Substitutions in a minibinder against the zinc uptake regulation protein

Target, the bacterial zinc uptake regulation protein: MAIKGSYRTKHKEKLQEYLESTKGSHFSASDIYDHFKAIGHPMGKTTVYRQLEDLVSSGEVKKFIIDENTSACYEYAGSLCSHSDCIHMKCEKCNRLFHLECSDVLELEKHILAHHNFRINRTRTVLYGLCSDCDGEKE

Starting binder, 67 residues: SNVDYFIYKYFYEFYEFYKKNRGLSEEVREDKFYKYFDKFRDDFDDDEEADEAGEKMLKLVKERLNA

Predicted complex (target, then binder):
Amino acid sequence: MAIKGSYRTKHKEKLQEYLESTKGSHFSASDIYDHFKAIGHPMGKTTVYRQLEDLVSSGEVKKFIIDENTSACYEYAGSLCSHSDCIHMKCEKCNRLFHLECSDVLELEKHILAHHNFRINRTRTVLYGLCSDCDGEKE
Amino acid sequence: SNVDYFIYKYFYEFYEFYKKNRGLSEEVREDKFYKYFDKFRDDFDDDEEADEAGEKMLKLVKERLNA
């Protein structure tokens, strides 16, 4: 059936929604499996483990092994910057915090240092504005 | 089927893998099984096929160990 492509696309959206809903709480592979079953979009256990390993590899999810007799626990890391000195963006409407990692920002910092004799403190720099969900485009 | 061929080809490997972990809780053994199974993700055409193969393999391996 042609529905498989659509179903797979919905899985990715719903998995992202699930991960964000955990709000930093720990979860297991069984928790994901049970969730997708409950919302009517079942995902087989092999697929759940594959998705989790991909997310761990990408850094979006952290894996914790408490001991040899406890199955792995996971934590959604969100869009965490891999470097402690990332510049952040904050949405003034929804208050979400985003990481900004962009070569153009590096060039701006170099320019400000070279031409304005000022070194930006990246860890204390936040760009305030509106994310796309909160931008008044619904007007 | 590709599932049946996979099981025929790899059953003994997964059986030995699961057997060597018999000192661990069933929850942990299944975790390790599915992580190991993921190394073969490219042997399957889609997720449903891989899911079928993984579940069937685990069932057969457990049945053989309990026989």

The site centered on a target helix bearing Lys45, Thr46, Thr47, Tyr49 and Arg50, with Gly44 just before it and a loop from Glu68 to Ala72 alongside. The binder laid its second helix across both features, while its third helix met the start of the target helix.

Every structure and outcome here was computed, so each is a plausible estimate and none is a measurement. Each candidate was built on and compared with the template, the best design up to that point. Substitutions were carried forward only when a candidate became the template.

1. The first candidate changed binder Asp31 to Thr and Asp51 to Gln. Asp31, in the second helix, had hydrogen-bonded to target Tyr49 and the backbone of Ala72. Asp51, in the third, had bonded to the backbone of target Gly44, Thr46 and Thr47, and to the Thr47 side chain. Predicted affinity fell, and the model could not place the binder reliably. Either substitution may have broken bonds that depended on exact reach.

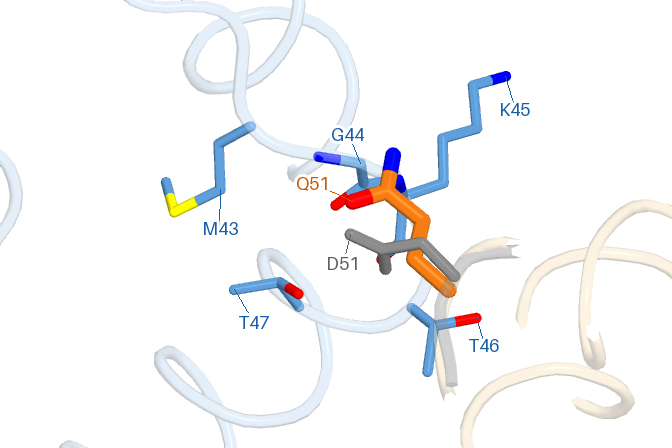
Asp51 to Gln, overlaid on the template's pose near target Gly44, Thr46 and Thr47, with the old side chain gray, the new one orange and target residues blue. The close-ups each come from a single predicted structure, whose polar contacts are dashed; only those that persist from model to model count as bonds in the text.

2. Binder Ala50 to Gln was paired with Asp51 to Tyr. Ala50 had only grazed target Thr46, next to the hydrogen bonds of Asp51. This candidate was a poorer predicted binder, with no dependable docking position. A small carboxylate suits the exposed backbone amides at the start of a helix, so losing Asp51 was a plausible cause, although it was not changed alone.

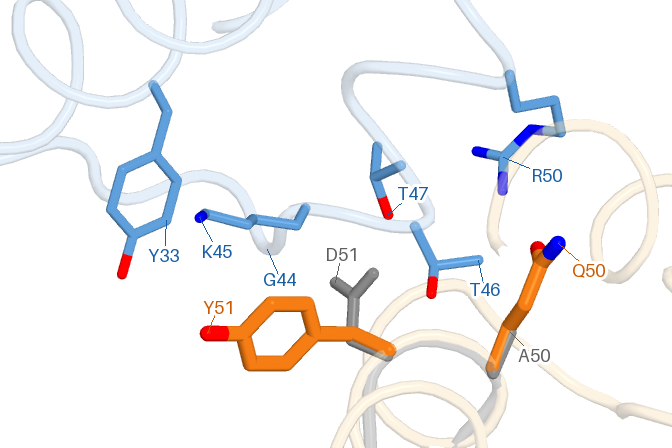
Asp51 to Tyr and Ala50 to Gln, overlaid on the template's pose near target Gly44, Thr46, Thr47 and Arg50.

3. Early in the binder's second helix came Glu27 to Asp and Val28 to Ala. Glu27 had rested against target Ser71, and Val28 against Asn69 and Thr70. Predicted affinity stayed about level. Asp27 scarcely reached Ser71, but Ala28 kept both loop contacts, suggesting that this edge tolerated shorter side chains.

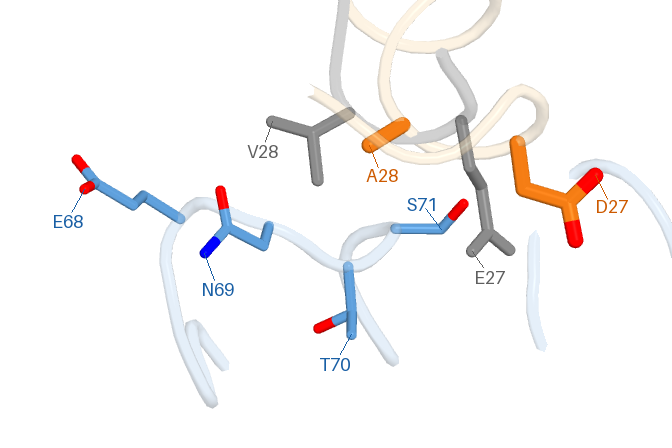
Glu27 to Asp and Val28 to Ala beside target Glu68, Asn69, Thr70 and Ser71.

4. This candidate combined binder Arg41 to Asp with Ala50 to Val. Arg41 had formed a salt bridge with target Asp54 while lying against the like-charged Arg50, and Ala50 had brushed target Thr46. By the model, binding was about as likely as before. Asp41 paired with target Arg8 and Arg50, and Val50 met Thr46 and Arg50, but binder Asp38 lost its contact with Arg50. Gains and losses may have canceled.

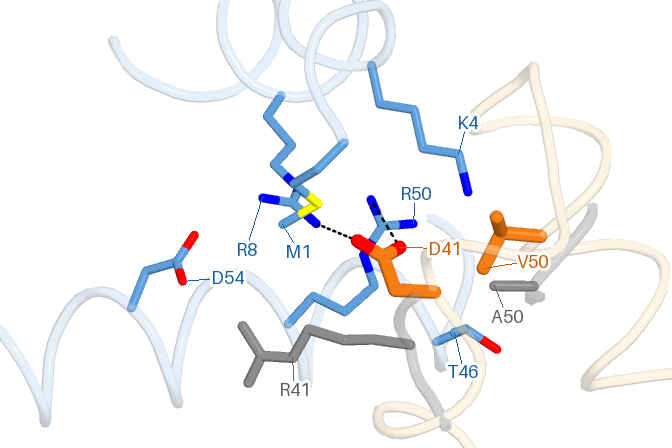
Arg41 to Asp and Ala50 to Val with target Arg8, Thr46, Arg50 and Asp54.

5. Binder Asp47 to Arg reversed a charge in the third helix. The aspartate had touched target Thr47 and formed salt bridges with Arg8 and Arg50. The model judged the candidate less likely to bind and found no convincing arrangement for the complex. A positive side chain facing these arginines was probably repelled.

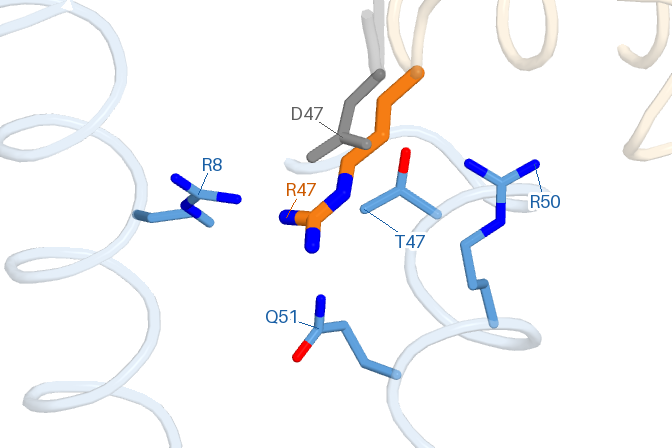
Asp47 to Arg near target Arg8, Thr47 and Arg50.

6. Binder Leu24 to Val accompanied Phe37 to Tyr. Leu24, in a loop, had skimmed target Glu68 and Asn69, while Phe37, in the second helix, had leaned on Thr46. Predicted affinity hardly moved. Val24 still skimmed Asn69, and Tyr37 stayed on Thr46. Elsewhere, binder Arg41 gained hydrogen bonds to target Thr46 and Thr47, and binder Asp42 replaced Asp47 in pairing with target Arg50. Both conservative substitutions apparently preserved the old roles.

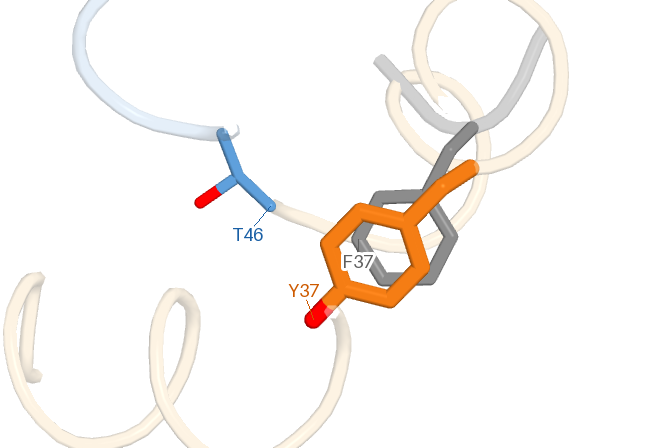
Phe37 to Tyr beside target Thr46.

7. Glu30 to Lys altered a residue of the binder's second helix that had only just reached target Lys45. Predicted affinity dropped, and the binder's placement became uncertain. Charges act beyond direct contact, so setting one lysine near another may have turned attraction into repulsion.

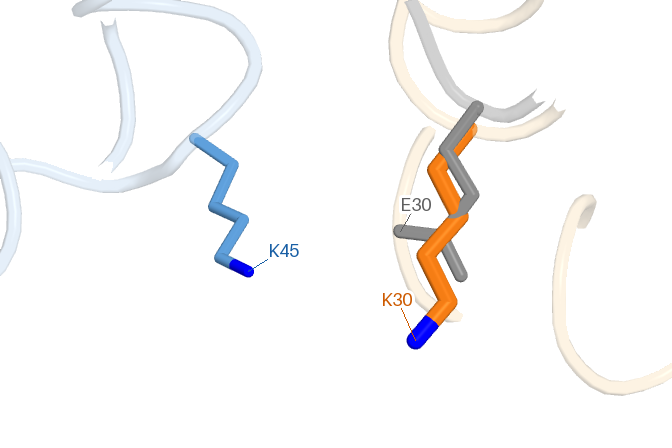
Glu30 to Lys near target Lys45.

8. In the middle of the same binder helix, Tyr34 to Ile replaced a ring that had lain against target Lys45, Thr46 and Tyr49. The result was a poorer predicted binder, which the model could not dock with confidence. The shorter, branched isoleucine probably could not cover the same surface.

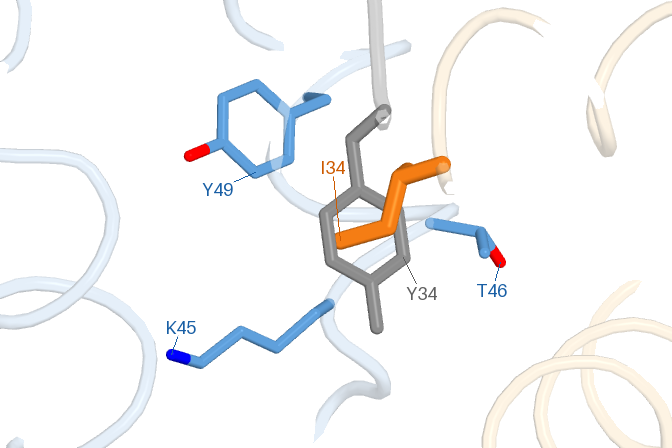
Tyr34 to Ile with target Lys45, Thr46 and Tyr49.

9. Binder Glu27 to Ile put a nonpolar side chain where glutamate had touched target Ser71. The candidate was about equally likely to bind, by the model. Ile27 made only glancing contact with Ser71, as Asp27 had, suggesting that little depended on this position.

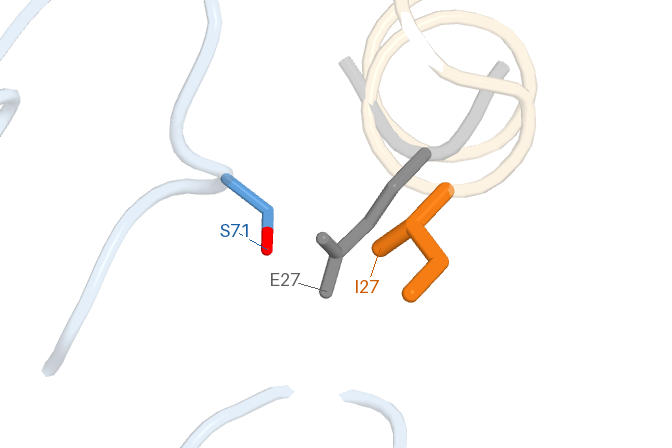
Glu27 to Ile beside target Ser71.

10. Binder Arg41 to Tyr replaced the arginine that had paired with target Asp54 and crowded Arg50. Predicted affinity rose, and this candidate became the template. Tyr41 settled against target Thr46 and Arg50 and hydrogen-bonded to Thr47. Arg50 also traded its salt bridge with binder Asp47 for one with Asp42, and lost its packing against Asp38. Relief of repulsion probably helped, but the Asp41 candidate had offered that without benefit, so the ring and its hydroxyl likely mattered too.

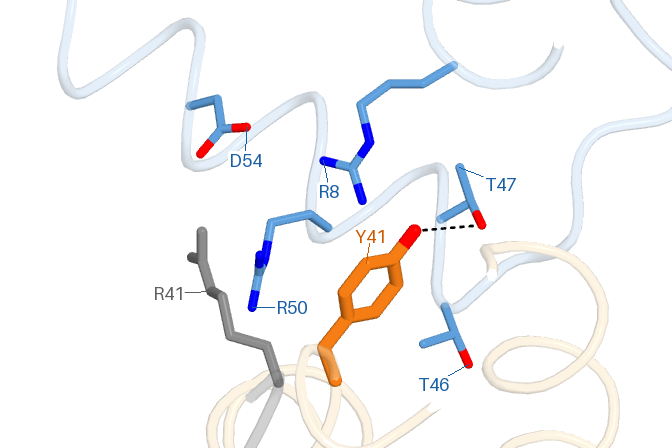
Arg41 to Tyr among target Thr46, Thr47, Arg50 and Asp54.

11. One helical turn away came binder Asp38 to Leu. In the new template, Asp38 had held target Arg50 through a salt bridge and a backbone hydrogen bond. The candidate was a better predicted binder and took over as template. Leu38 nestled against target Tyr49 and Arg50. Binder Lys35 now reached Tyr49, Tyr41 bonded to Arg50, and Asp47 regained the salt bridge from Asp42, though Glu27 lost a hydrogen bond to target Ser71. Covering a ring and the arginine's hydrocarbon stem may have been worth more than a surface ion pair.

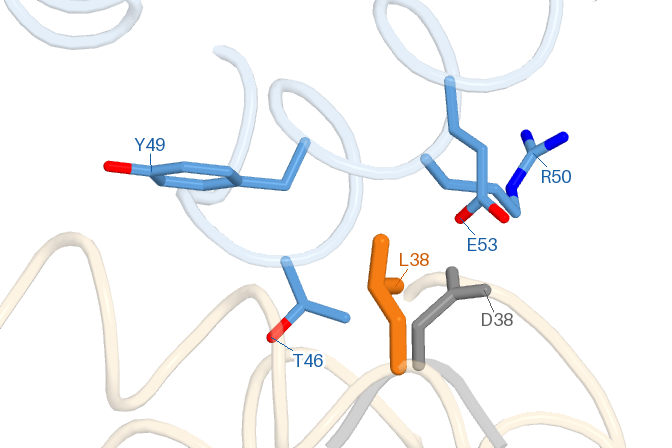
Asp38 to Leu with target Thr46, Tyr49, Arg50 and Glu53.

12. Binder Asp31 to Leu made the same exchange where aspartate had touched target Ser71 and hydrogen-bonded to Tyr49 and the Ala72 backbone. Predicted affinity fell. Leu31 touched Tyr49 and Ala72 but could bond to neither, and binder Lys35 slipped off Tyr49. The target backbone here probably needed a polar partner.

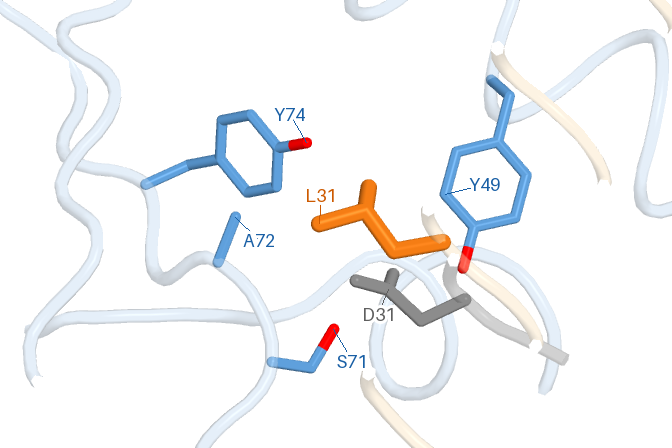
Asp31 to Leu with target Tyr49, Ser71, Ala72 and Tyr74.

13. Binder Phe37 to Glu exchanged the ring lying on target Thr46 for an acid. Predicted affinity was essentially unchanged. Glu37 kept the contact and added a hydrogen bond to Thr46, which may have made up for the lost nonpolar surface.

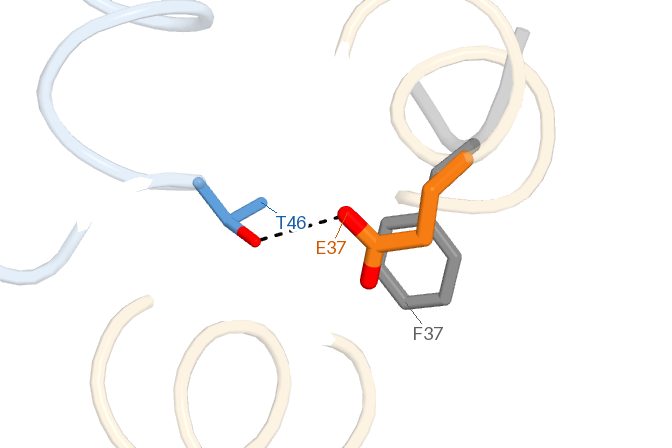
Phe37 to Glu beside target Thr46.

14. Val28 to Gln and Lys32 to Tyr were made together in the binder's second helix. Val28 had sat against target Asn69 and Thr70, while Lys32 had grazed Glu68. By the model, the candidate was less likely to bind. Gln28 made only faint contacts along target Asp67 through Ser71, and Tyr32 found no lasting partner. Looser packing on the loop was a possible cause, but the two effects could not be separated.

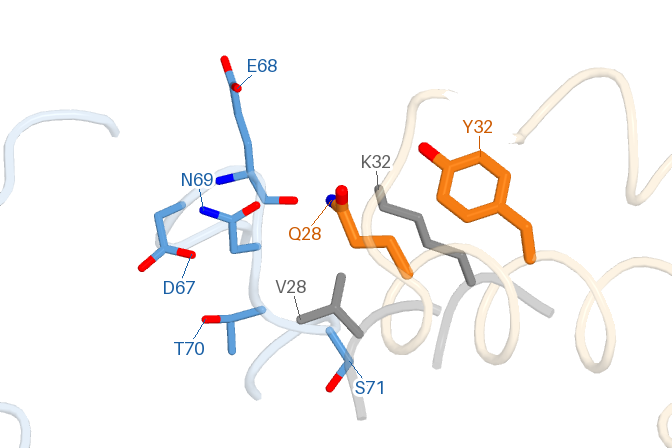
Val28 to Gln and Lys32 to Tyr along target Asp67 through Ser71.

15. Asp46 to Gln neutralized a binder loop residue that had no consistent contact with the target. Predicted affinity held about steady. Gln46 made none either, which probably explained the indifference.

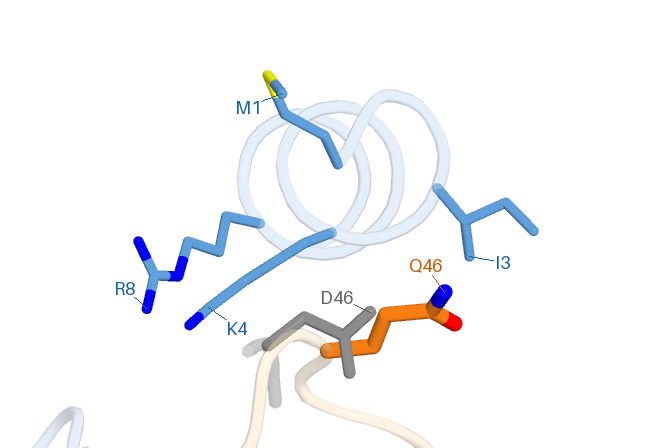
Asp46 to Gln with target Met1, Ile3, Lys4 and Arg8.

16. Binder Asp31 to Glu and Asp47 to Glu lengthened two acids. Asp31 had bonded to target Tyr49 and the Ala72 backbone, while Asp47 had touched target Thr47 and paired with Arg50. Predicted affinity rose, and both substitutions entered the template. Glu31 kept the Ala72 bond and the packing against Tyr49 and Ser71, but not the Tyr49 bond. Glu47 gave up the salt bridge and only brushed target Tyr7, Arg8 and Thr47. Binder Ser25, Glu27 and Asp51 gained hydrogen bonds to target Asn69, Ser71 and Gly44, respectively, while binder Lys35 left Tyr49. The binder may have seated better overall, though neither substitution could be credited alone.

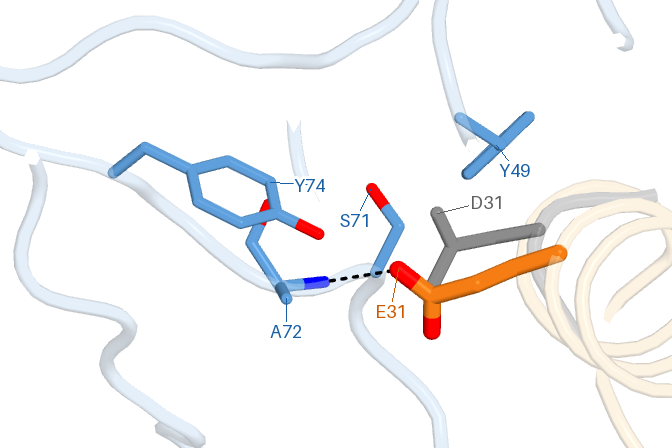
Asp31 to Glu with target Tyr49, Ser71, Ala72 and Tyr74.

17. Asp43 to Tyr changed a residue late in the binder's second helix that had no regular target partner. The candidate was a comparable predicted binder. Tyr43 apparently lay too far from the target to contribute.

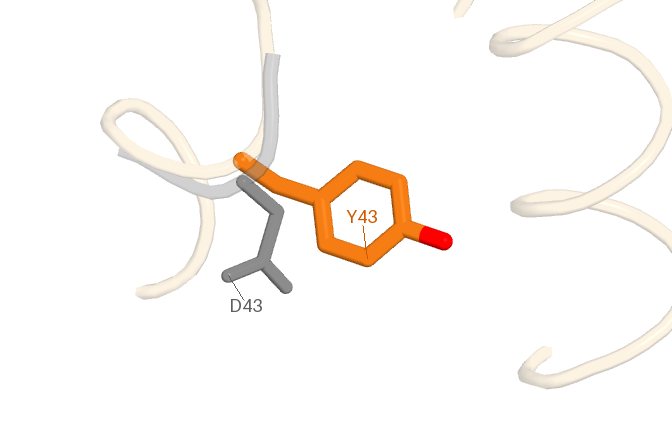
Asp43 to Tyr, with no target residue near enough to draw.

18. Ala67 to Gln altered the binder's C-terminal residue, which had stood clear of the target. The model found binding about as likely as before, presumably because the glutamine also stayed outside the interface.

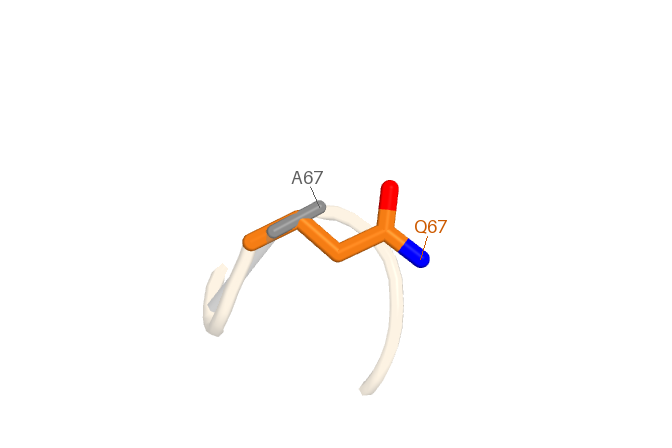
Ala67 to Gln, with no target residue close enough to appear.

19. Lys35 to Leu removed a charge from the binder's second helix that had sat near target Lys63. This was a better predicted binder, and it became the template. Leu35 lay against target Tyr49 and Glu53. It probably both eased repulsion and extended the nonpolar patch formed by binder Tyr34 and Leu38.

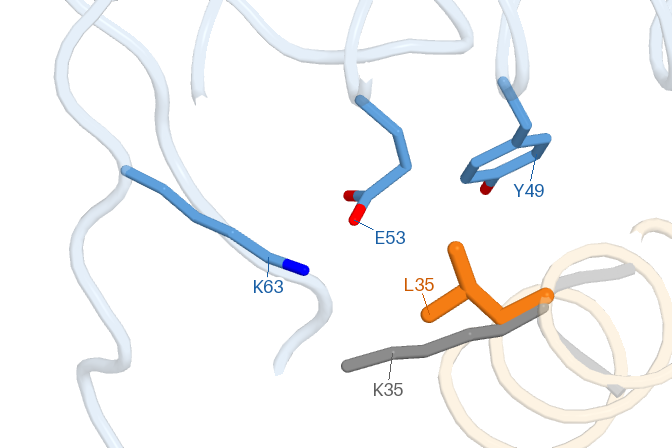
Lys35 to Leu with target Tyr49, Glu53 and Lys63.

That candidate was the best overall and a far better predicted binder than the starting design. It carried Asp31 to Glu, Lys35 to Leu, Asp38 to Leu, Arg41 to Tyr and Asp47 to Glu.

Final binder: SNVDYFIYKYFYEFYEFYKKNRGLSEEVREEKFYLYFLKFYDDFDDEEEADEAGEKMLKLVKERLNA

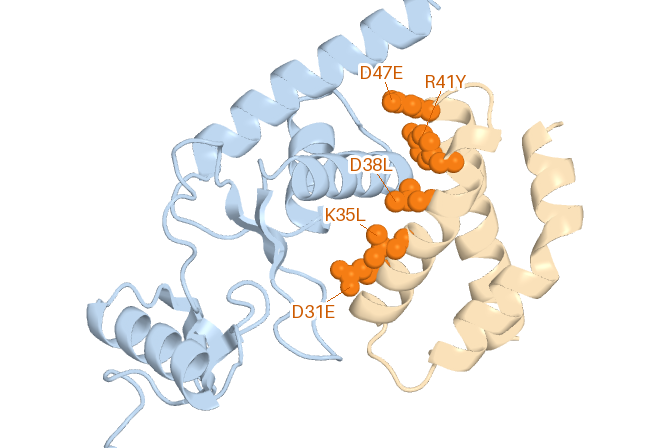
The whole final complex, with the target pale blue, the binder pale orange and the side chains that differ from the start as orange spheres.

Against this target, the predictions favored an aromatic and nonpolar center on the binder's second helix. Tyr34, Leu35 and Leu38 gathered around target Tyr49, while Tyr41 covered target Thr46 and Arg50 and bonded to Thr47. On either side, they favored acids that could hydrogen-bond to the target's backbone: binder Asp51 at the start of the target helix, and Glu31, which arrived together with Glu47, at target Ala72. A compact valine or alanine at binder position 28 fitted the target loop. Binder positions 27 and 37 accepted varied side chains, and substitutions outside the interface, at 43, 46 and 67, made little difference.

The predictions disfavored positive charge at binder positions 30, 35, 41 and 47, all near target lysines or arginines. They also went against isoleucine in place of Tyr34 and against both candidates that lacked Asp51. Leucine was favored where it covered the target's side chains, but not at position 31, where it cost a hydrogen bond to the target's backbone.